User: My target is a STAS/SEC14 domain-containing protein from Hymenobacter, possibly just one domain: MLLSATQFSTGGTCAIHYEESAQWLHATWSGWIGHEEALQGAAGYLDQVEAHPSAFLLNNNLALRGPWFNSVDWLRHAWLPQAQRLGLRYIAHVVQADKGSDILSLTQAERMNGLLELQLFHDLAEAQDWLRSCQQQPSTPSGAASLTCRQDS

The starting binder is a nanobody, numbered sequentially rather than by an antibody scheme: QVQLVESGGGLVQAGGSLKVSCAASGRTFSTLIMAWFRQAPGKEREFVSGINRDGDTFYADSVKGRFTISRDNTKNTVSLQMDSLKPEDTAVYYCAAIEMRYLSPSYVRPKFYWGQGTQVTVSS

A model of the two together, with the target as the first chain:
């Protein structure tokens, strides 16, 4: 279910879906996204998760161009506390392999380590598998077929 | 282990140019994503420019067209040529290296290495 779609004057887009069967929000970024556009999309997520609560966010940067955020400070100190208060616990970031346009996503993972479960992927299907494993938690005696939410590091 | 040492900072007048450089020590420089960040007093550290292992370059909007990042894998250096400098470019500039560590083919845990920074001051 599409919750919002923003086309920025710069030509970039941010679309937020609620995946009803998966029960997570899916944010998709496309085209040129600078800091101002990134702030608007991240704030838009807060509005959507308030209306459609989920502990899980799939953030998809595969079509992202441009630097996105300039720094992680606002995300860590302003956005994250609000998102956590609204119930967010798990983020799967799908980032482009070896692309500088996602350098700040890499920095975000480093700076938010220990504050919430954030994991980086190059592949959408693996990110989805990880989020599903977080929802199901290993409750089977065999422990088979699921990646754990938590990875040794 | 990767160690990073920046150089080339200094005082320059608005409209001027300056080049900062970062020397990396370590065997894996060609496999690292390299970047420049900056931090002005009282502000958060912000992304300036990046260059991936294939040489593709990326810039924050505020510096695009004025700054040029380059890397030399033979000398293990990354450089940032800064032209048309403005007072708002005044900051400590930090070199960063990002080692992409994989838990599976697409499951990534990056490790960041940071230099100590070099001061760039642009006077009006």
């Amino acid at each position: 279910m599409l919750l919002s779609a923003t086309q920025f004057s710069t030509g970039g887009t941010c679309a937020i879906h609620y995946e009803e069967s998966a029960q997570w929000l899916h944010a998709t970024w496309s085209g040129w996204i600078g800091h101002e556009e990134a702030l608007q999309g991240a704030a838009g997520y807060l509005d959507q998760v308030e209306a459609h609560p989920s502990a899980f966010l799939l953030n998809n940067n595969l079509a992202l161009r441009g630097p996105w955020f300039n720094s992680v400070d606002w995300l860590r100190h302003a956005w994250l506390p609000q998102a956590q208060r609204l119930g967010l616990r798990y983020i799967a970031h799908v980032v482009q392999a070896d692309k500088g346009s996602d350098i700040l996503s890499l920095t975000q993972a480093e700076r938010m380590n220990g504050l919430l479960e954030l994991q980086l992927f190059h592949d959408l299907a693996e990110a989805q598998d990880w989020l599903r494993s977080c929802q199901q938690q290993p409750s089977t005696p065999s422990g088979a077929a699921s990646l754990t939410c938590r990875q040794d590091s | 282990q990767v160690q990073l040492v920046e150089s080339g900072g200094g005082l320059v007048q608005a409209g001027g140019s300056l080049k900062v450089s970062c020397a990396a020590s370590g065997r894996t420089f060609s496999t690292l994503i390299m970047a420049w960040f900056r931090q002005a007093p009282g502000k958060e550290r912000e992304f300036v420019s990046g260059i991936n292992r294939d040489g593709d370059t990326f810039y924050a909007d505020s510096v695009k067209g004025r700054f040029t990042i380059s890397r030399d894998n033979t000398k293990n250096t990354v450089s940032l040529q800064m032209d048309s400098l403005k007072p708002e470019d005044t900051a400590v500039y930090y070199c960063a290296a990002i080692e992409m560590r994989y838990l599976s083919p697409s499951y990534v845990r990056p490790k960041f290495y940071w230099g100590q920074g070099t001061q760039v001051t642009v006077s009006s």

How does it sit on the target?

Reply: In CDR3, binder S106 and V108 pair backbones with target H122 and L120. In CDR2, binder N52 and R53 meet target D98, while framework F47 lies against target P67, N70 and I103. All structures and outcomes here are computed predictions, unconfirmed by experiment.

User: The first trial is Y107N, in CDR3, where the tyrosine rests against target Q119, F121 and Q151. Should I expect it to boost binding?

Reply: Yes, a large boost is predicted. Binder N107 keeps target F121 and, like its neighbor S106, gains a backbone hydrogen bond to target E126, suggesting the loop seats better. This becomes the best design so far, and each trial builds on whichever design holds that place.

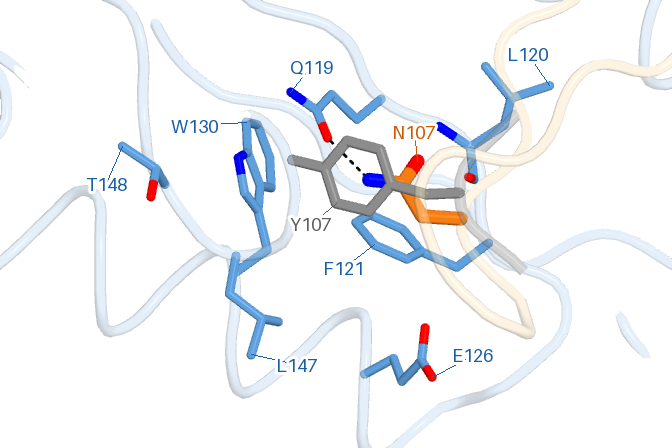
Y107N near target Q119, F121 and E126, with the old side chain gray, the new one orange and target residues blue. Throughout, dashed lines are the polar contacts of just the one model drawn; only those that persist from model to model count as bonds in the text.

User: In CDR2, F58 touches target G100 and S101. Does F58Y leave affinity intact?

Reply: No, predicted affinity drops, so F58 stays. The tyrosine retains only target G100, perhaps because its added hydroxyl finds no partner on this loop.

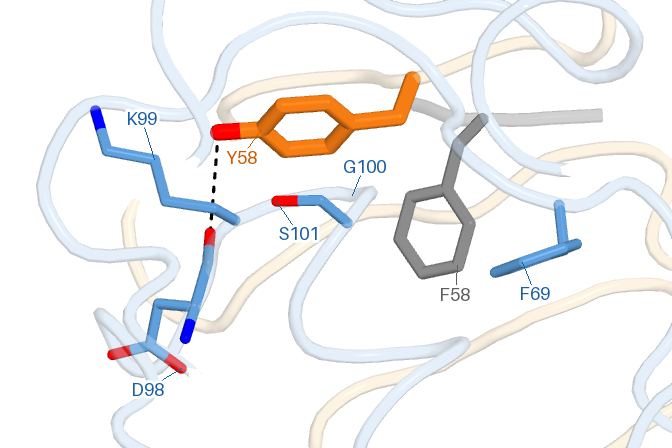
F58Y beside target K99, G100 and S101.

User: CDR1's I33 has no consistent contact now, and CDR3's P110 leans on target L120. What do I33V and P110H together do to the strength of the complex?

Reply: They are predicted to weaken it greatly and are dropped. No reliable binding arrangement emerges. Losing proline's rigidity may unsettle CDR3, though either mutation could be responsible.

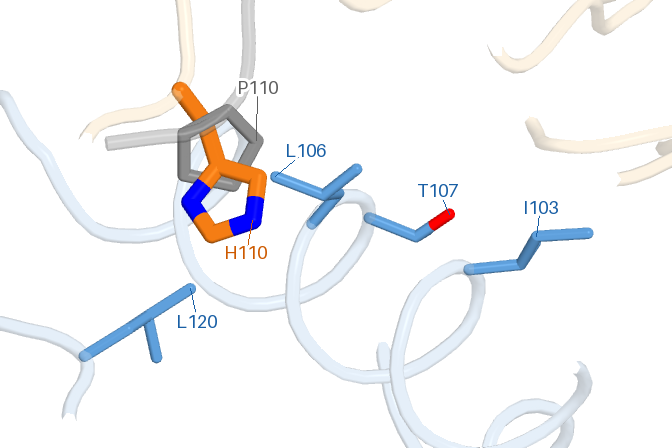
P110H near target L106, T107 and L120.

User: Binder S106 hydrogen-bonds with target H122, D123 and E126. Should I expect S106Y to improve binding?

Reply: No, expect a steep decline, so serine stays. The nanobody can no longer be placed with confidence. Tyrosine is probably too bulky for a spot where a short hydroxyl side chain reaches target E126.

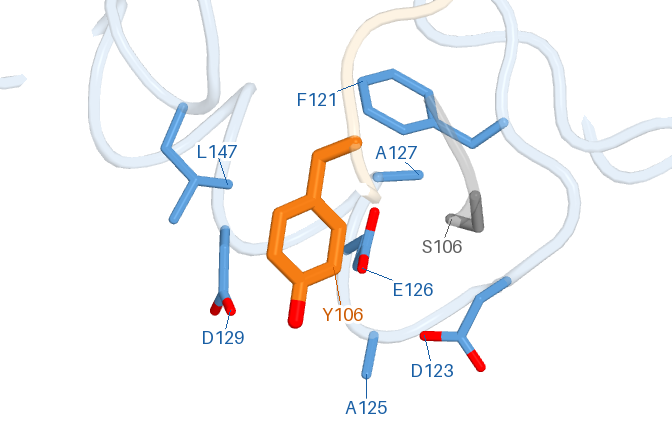
S106Y overlaid on the earlier pose, near target F121, D123 and E126.

User: Binder F58 lies on target G100 and S101, while M100 in CDR3 grazes target H122. Does F58E with M100W leave affinity intact?

Reply: Predicted affinity actually increases, and both join the best design so far. In a shifted pose, binder E58 forms a salt bridge with target K99 and a hydrogen bond to target S101. Binder W100 covers target V95, A97, S105 and H122 and hydrogen-bonds to the A97 backbone. Charge pairing and the broad indole ring could both help, but their shares cannot be separated.

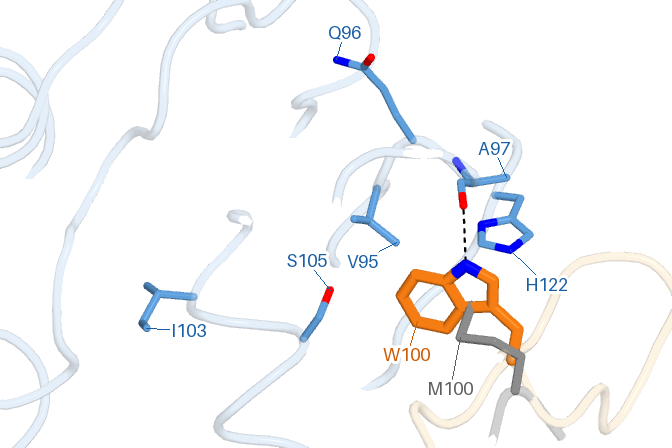
M100W among target V95, A97, S105 and H122.

User: Binder S106 holds target H122, D123 and E126, and nearby binder R109 meets target Q108 and Q119. What do S106D and R109K do to the complex?

Reply: They weaken it sharply in the prediction, and neither is kept. The pose moves, and although binder K109 still bonds to target Q119, binder D106 only brushes target E126. Repulsion between those two acids is a plausible cause.

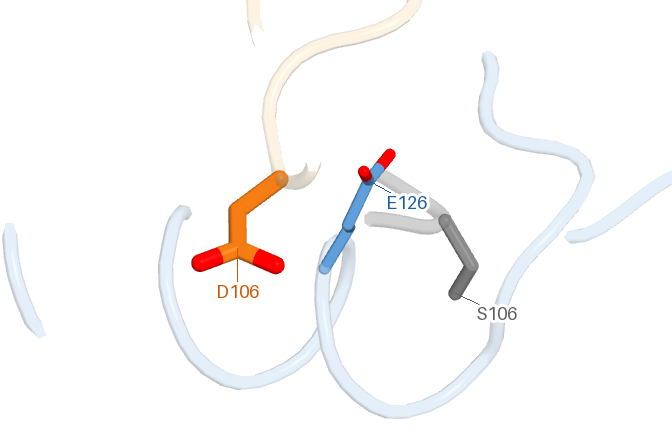
S106D near target E126, with the old binder overlaid on the new pose.

User: CDR2's N52 touches target D98, and CDR3's F112 touches target L106. Should I expect a boost from N52K with F112M?

Reply: No, expect a large decline, so both are discarded. With no dependable pose, there are no contacts to show whether the longer lysine or the lost aromatic ring matters more.

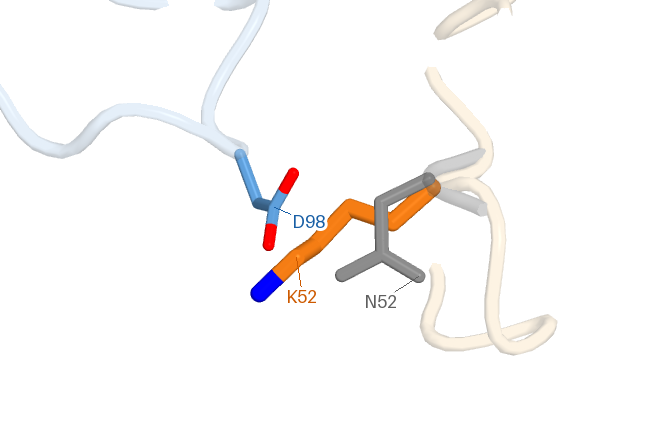
N52K overlaid on the earlier pose, beside target D98.

User: Binder R53 forms a salt bridge with target D98, and binder R109 contacts target Q108 and Q119. Does affinity survive R53N with R109I?

Reply: No, modelled affinity falls sharply, and both arginines stay. No convincing pose is found. Asparagine lacks the charge for a salt bridge and isoleucine's side chain cannot hydrogen-bond, so either loss may contribute.

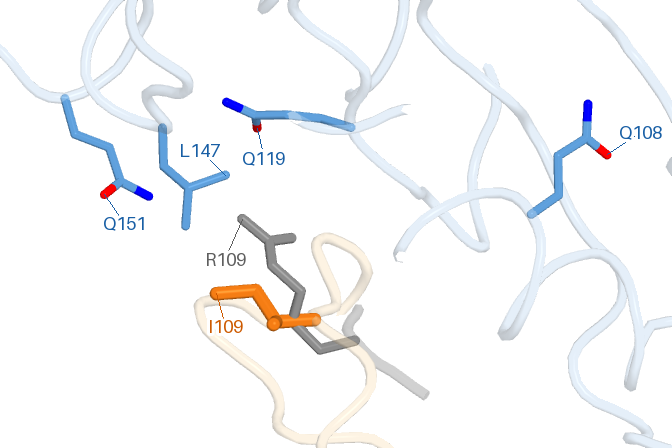
R109I near target Q108 and Q119.

User: CDR2's Y59 skims target W32 and P67, while CDR3's I98 sits against target G100. How do Y59W and I98M affect the strength of the complex?

Reply: A much weaker complex is predicted, so neither carries forward. The binder's placement becomes uncertain, leaving the cause unexplained.

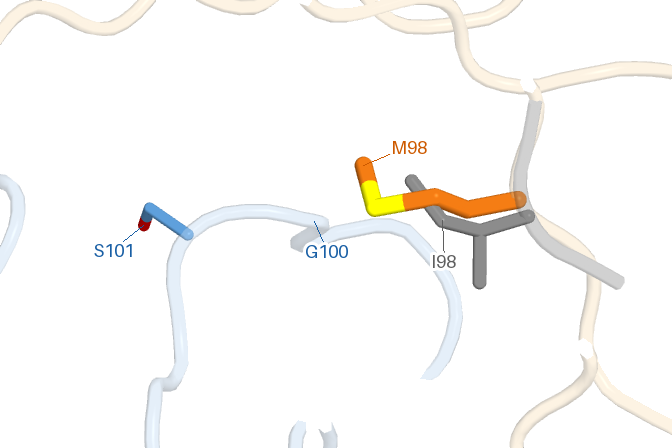
I98M overlaid on the earlier pose, near target G100 and S101.

User: In CDR3, P105 hardly reaches target E126, and N107 contacts target L120, F121 and E126. Should I expect P105Y with N107H to boost binding?

Reply: Yes, a boost is predicted, and both enter the best design so far. Binder Y105 lies over target D123 and E126, hydrogen-bonding to D123. Binder H107 keeps target F121 and E126 and bonds to target Q119 in place of L120. Rings with polar groups seem to suit this polar patch, though neither mutation is tested alone.

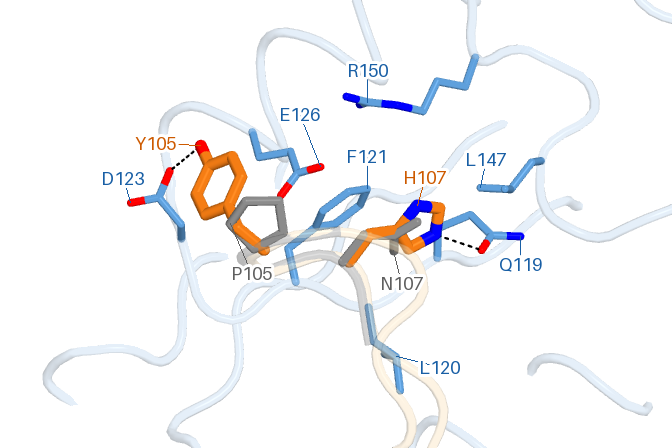
P105Y and N107H near target Q119, F121, D123 and E126.

User: Binder N52 rests on target D98, and binder R109 now only grazes target Q119 and S146. Do N52K and R109H leave affinity intact?

Reply: No, predicted affinity drops steeply, and both are rejected. Binder K52 bonds to the backbone of target D98 and K99, and binder H109 to target Q119. However, framework F47 loses target P67 and its backbone bond with target N70, and framework E44 leaves target D73. Those losses may outweigh the gains.

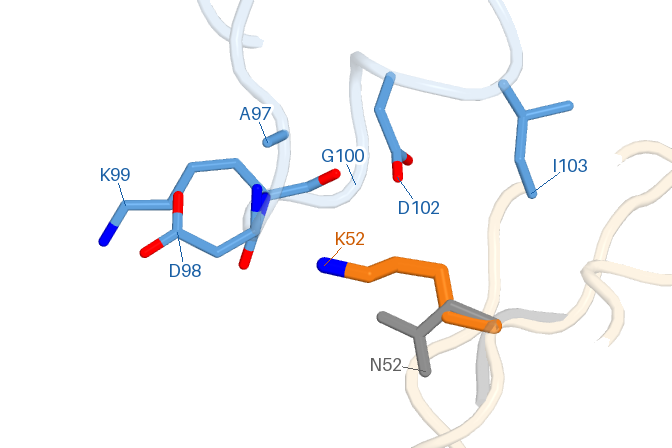
N52K near target D98, K99 and I103, with the old binder overlaid on the new pose.

User: Binder Y105 engages target D123 and E126, while binder R109 remains at the fringe of target Q119 and S146. What do Y105N and R109G do to the complex?

Reply: They are expected to weaken it greatly, so neither stays. Binder N105 has no lasting contact, G109 just brushes target L120, and binder R53 and S106 lose bonds to the target backbone. Asparagine may be too short, and glycine may loosen the loop.

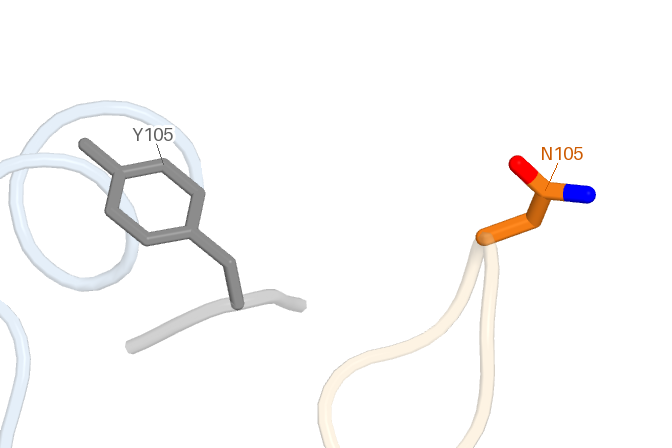
Y105N with the old binder overlaid on the new pose and no target residue close enough to draw.

User: Binder E58 touches target G66 and P67 and pairs with target K99. Should I expect a boost from E58D?

Reply: No, expect essentially no change, so E58 remains. Aspartate loses target P67 but bonds to target S101 and keeps the salt bridge. Charge appears to matter more than length here.

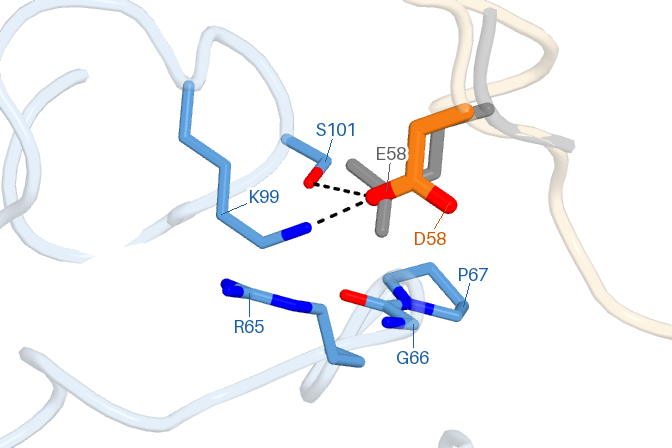
E58D among target G66, P67, K99 and S101.

User: Binder F112 now lies against target T107. Does F112W preserve affinity?

Reply: No, a large drop is predicted, and phenylalanine stays. Tryptophan reaches target L106, T107 and E110, but the pose shifts, costing binder F47 its contact with target P67 and its backbone bond with target N70. The larger ring may lever the framework out of place.

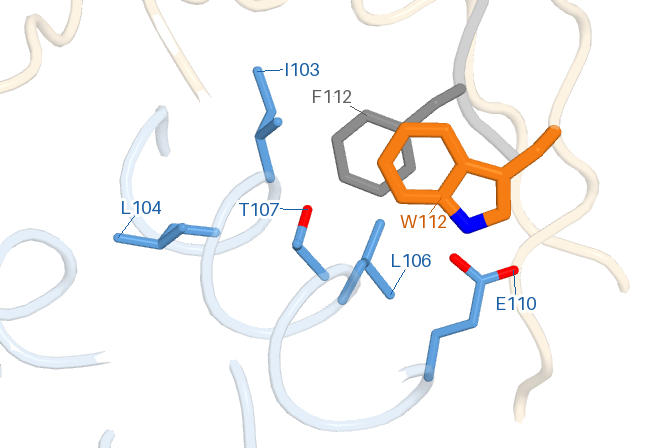
F112W beside target L106, T107 and E110.

User: In CDR3, Y102 rests on and hydrogen-bonds to target H122, while R109 skims target Q119 and S146. What do Y102R and R109Y do to the strength of the complex?

Reply: They are predicted to weaken it and are left out. Neither new residue makes a stable contact, and binder Y105 loses target D123 and E126. The tyrosine at binder position 102 may help hold the loop in place, though the mutations' effects are entangled.

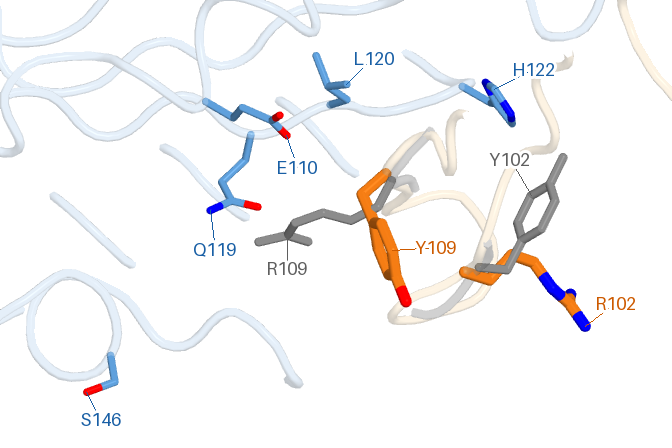
Y102R and R109Y near target Q119, L120 and H122.

User: Which design is best overall?

Reply: The one carrying F58E, M100W, P105Y and Y107H, which has a confidently modelled interface and is predicted to bind far better than the start.

Its sequence is: QVQLVESGGGLVQAGGSLKVSCAASGRTFSTLIMAWFRQAPGKEREFVSGINRDGDTEYADSVKGRFTISRDNTKNTVSLQMDSLKPEDTAVYYCAAIEWRYLSYSHVRPKFYWGQGTQVTVSS

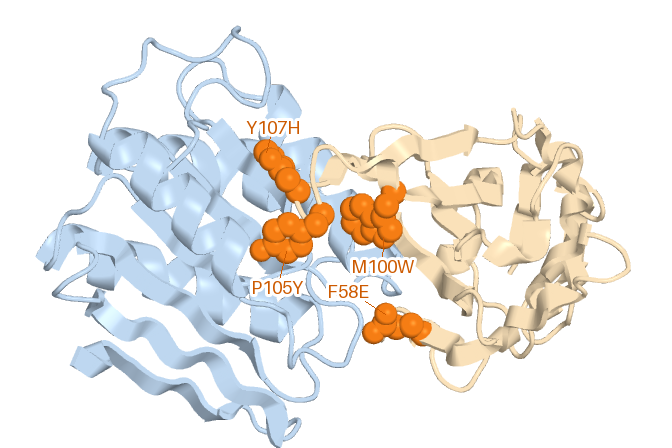
The final complex, with the target pale blue, the binder pale orange and side chains that differ from the start as orange spheres.

User: What does this target want from a binder?

Reply: The predictions favor a CDR3 whose S106 and V108 pair backbones with target H122 and L120, with a small, uncharged serine at 106 facing target E126. Around it they favor rings that can hydrogen-bond: binder Y102 on target H122, Y105 on target D123, H107 on target Q119, and W100 across target V95 and A97. Support for those rings comes from paired mutations, and asparagine also suits binder position 107. At binder position 58, either acidic residue can pair with target K99.

They disfavor tyrosine at binder positions 58 and 106 and tryptophan at 112, where phenylalanine fares better. Less certainly, because the mutations came in pairs, they disfavor aspartate at 106, lysine at 52, and replacing binder R109 or P110. They also favor keeping framework F47 seated on target P67 and N70, since designs that loosened that grip fared much worse, even with new contacts elsewhere.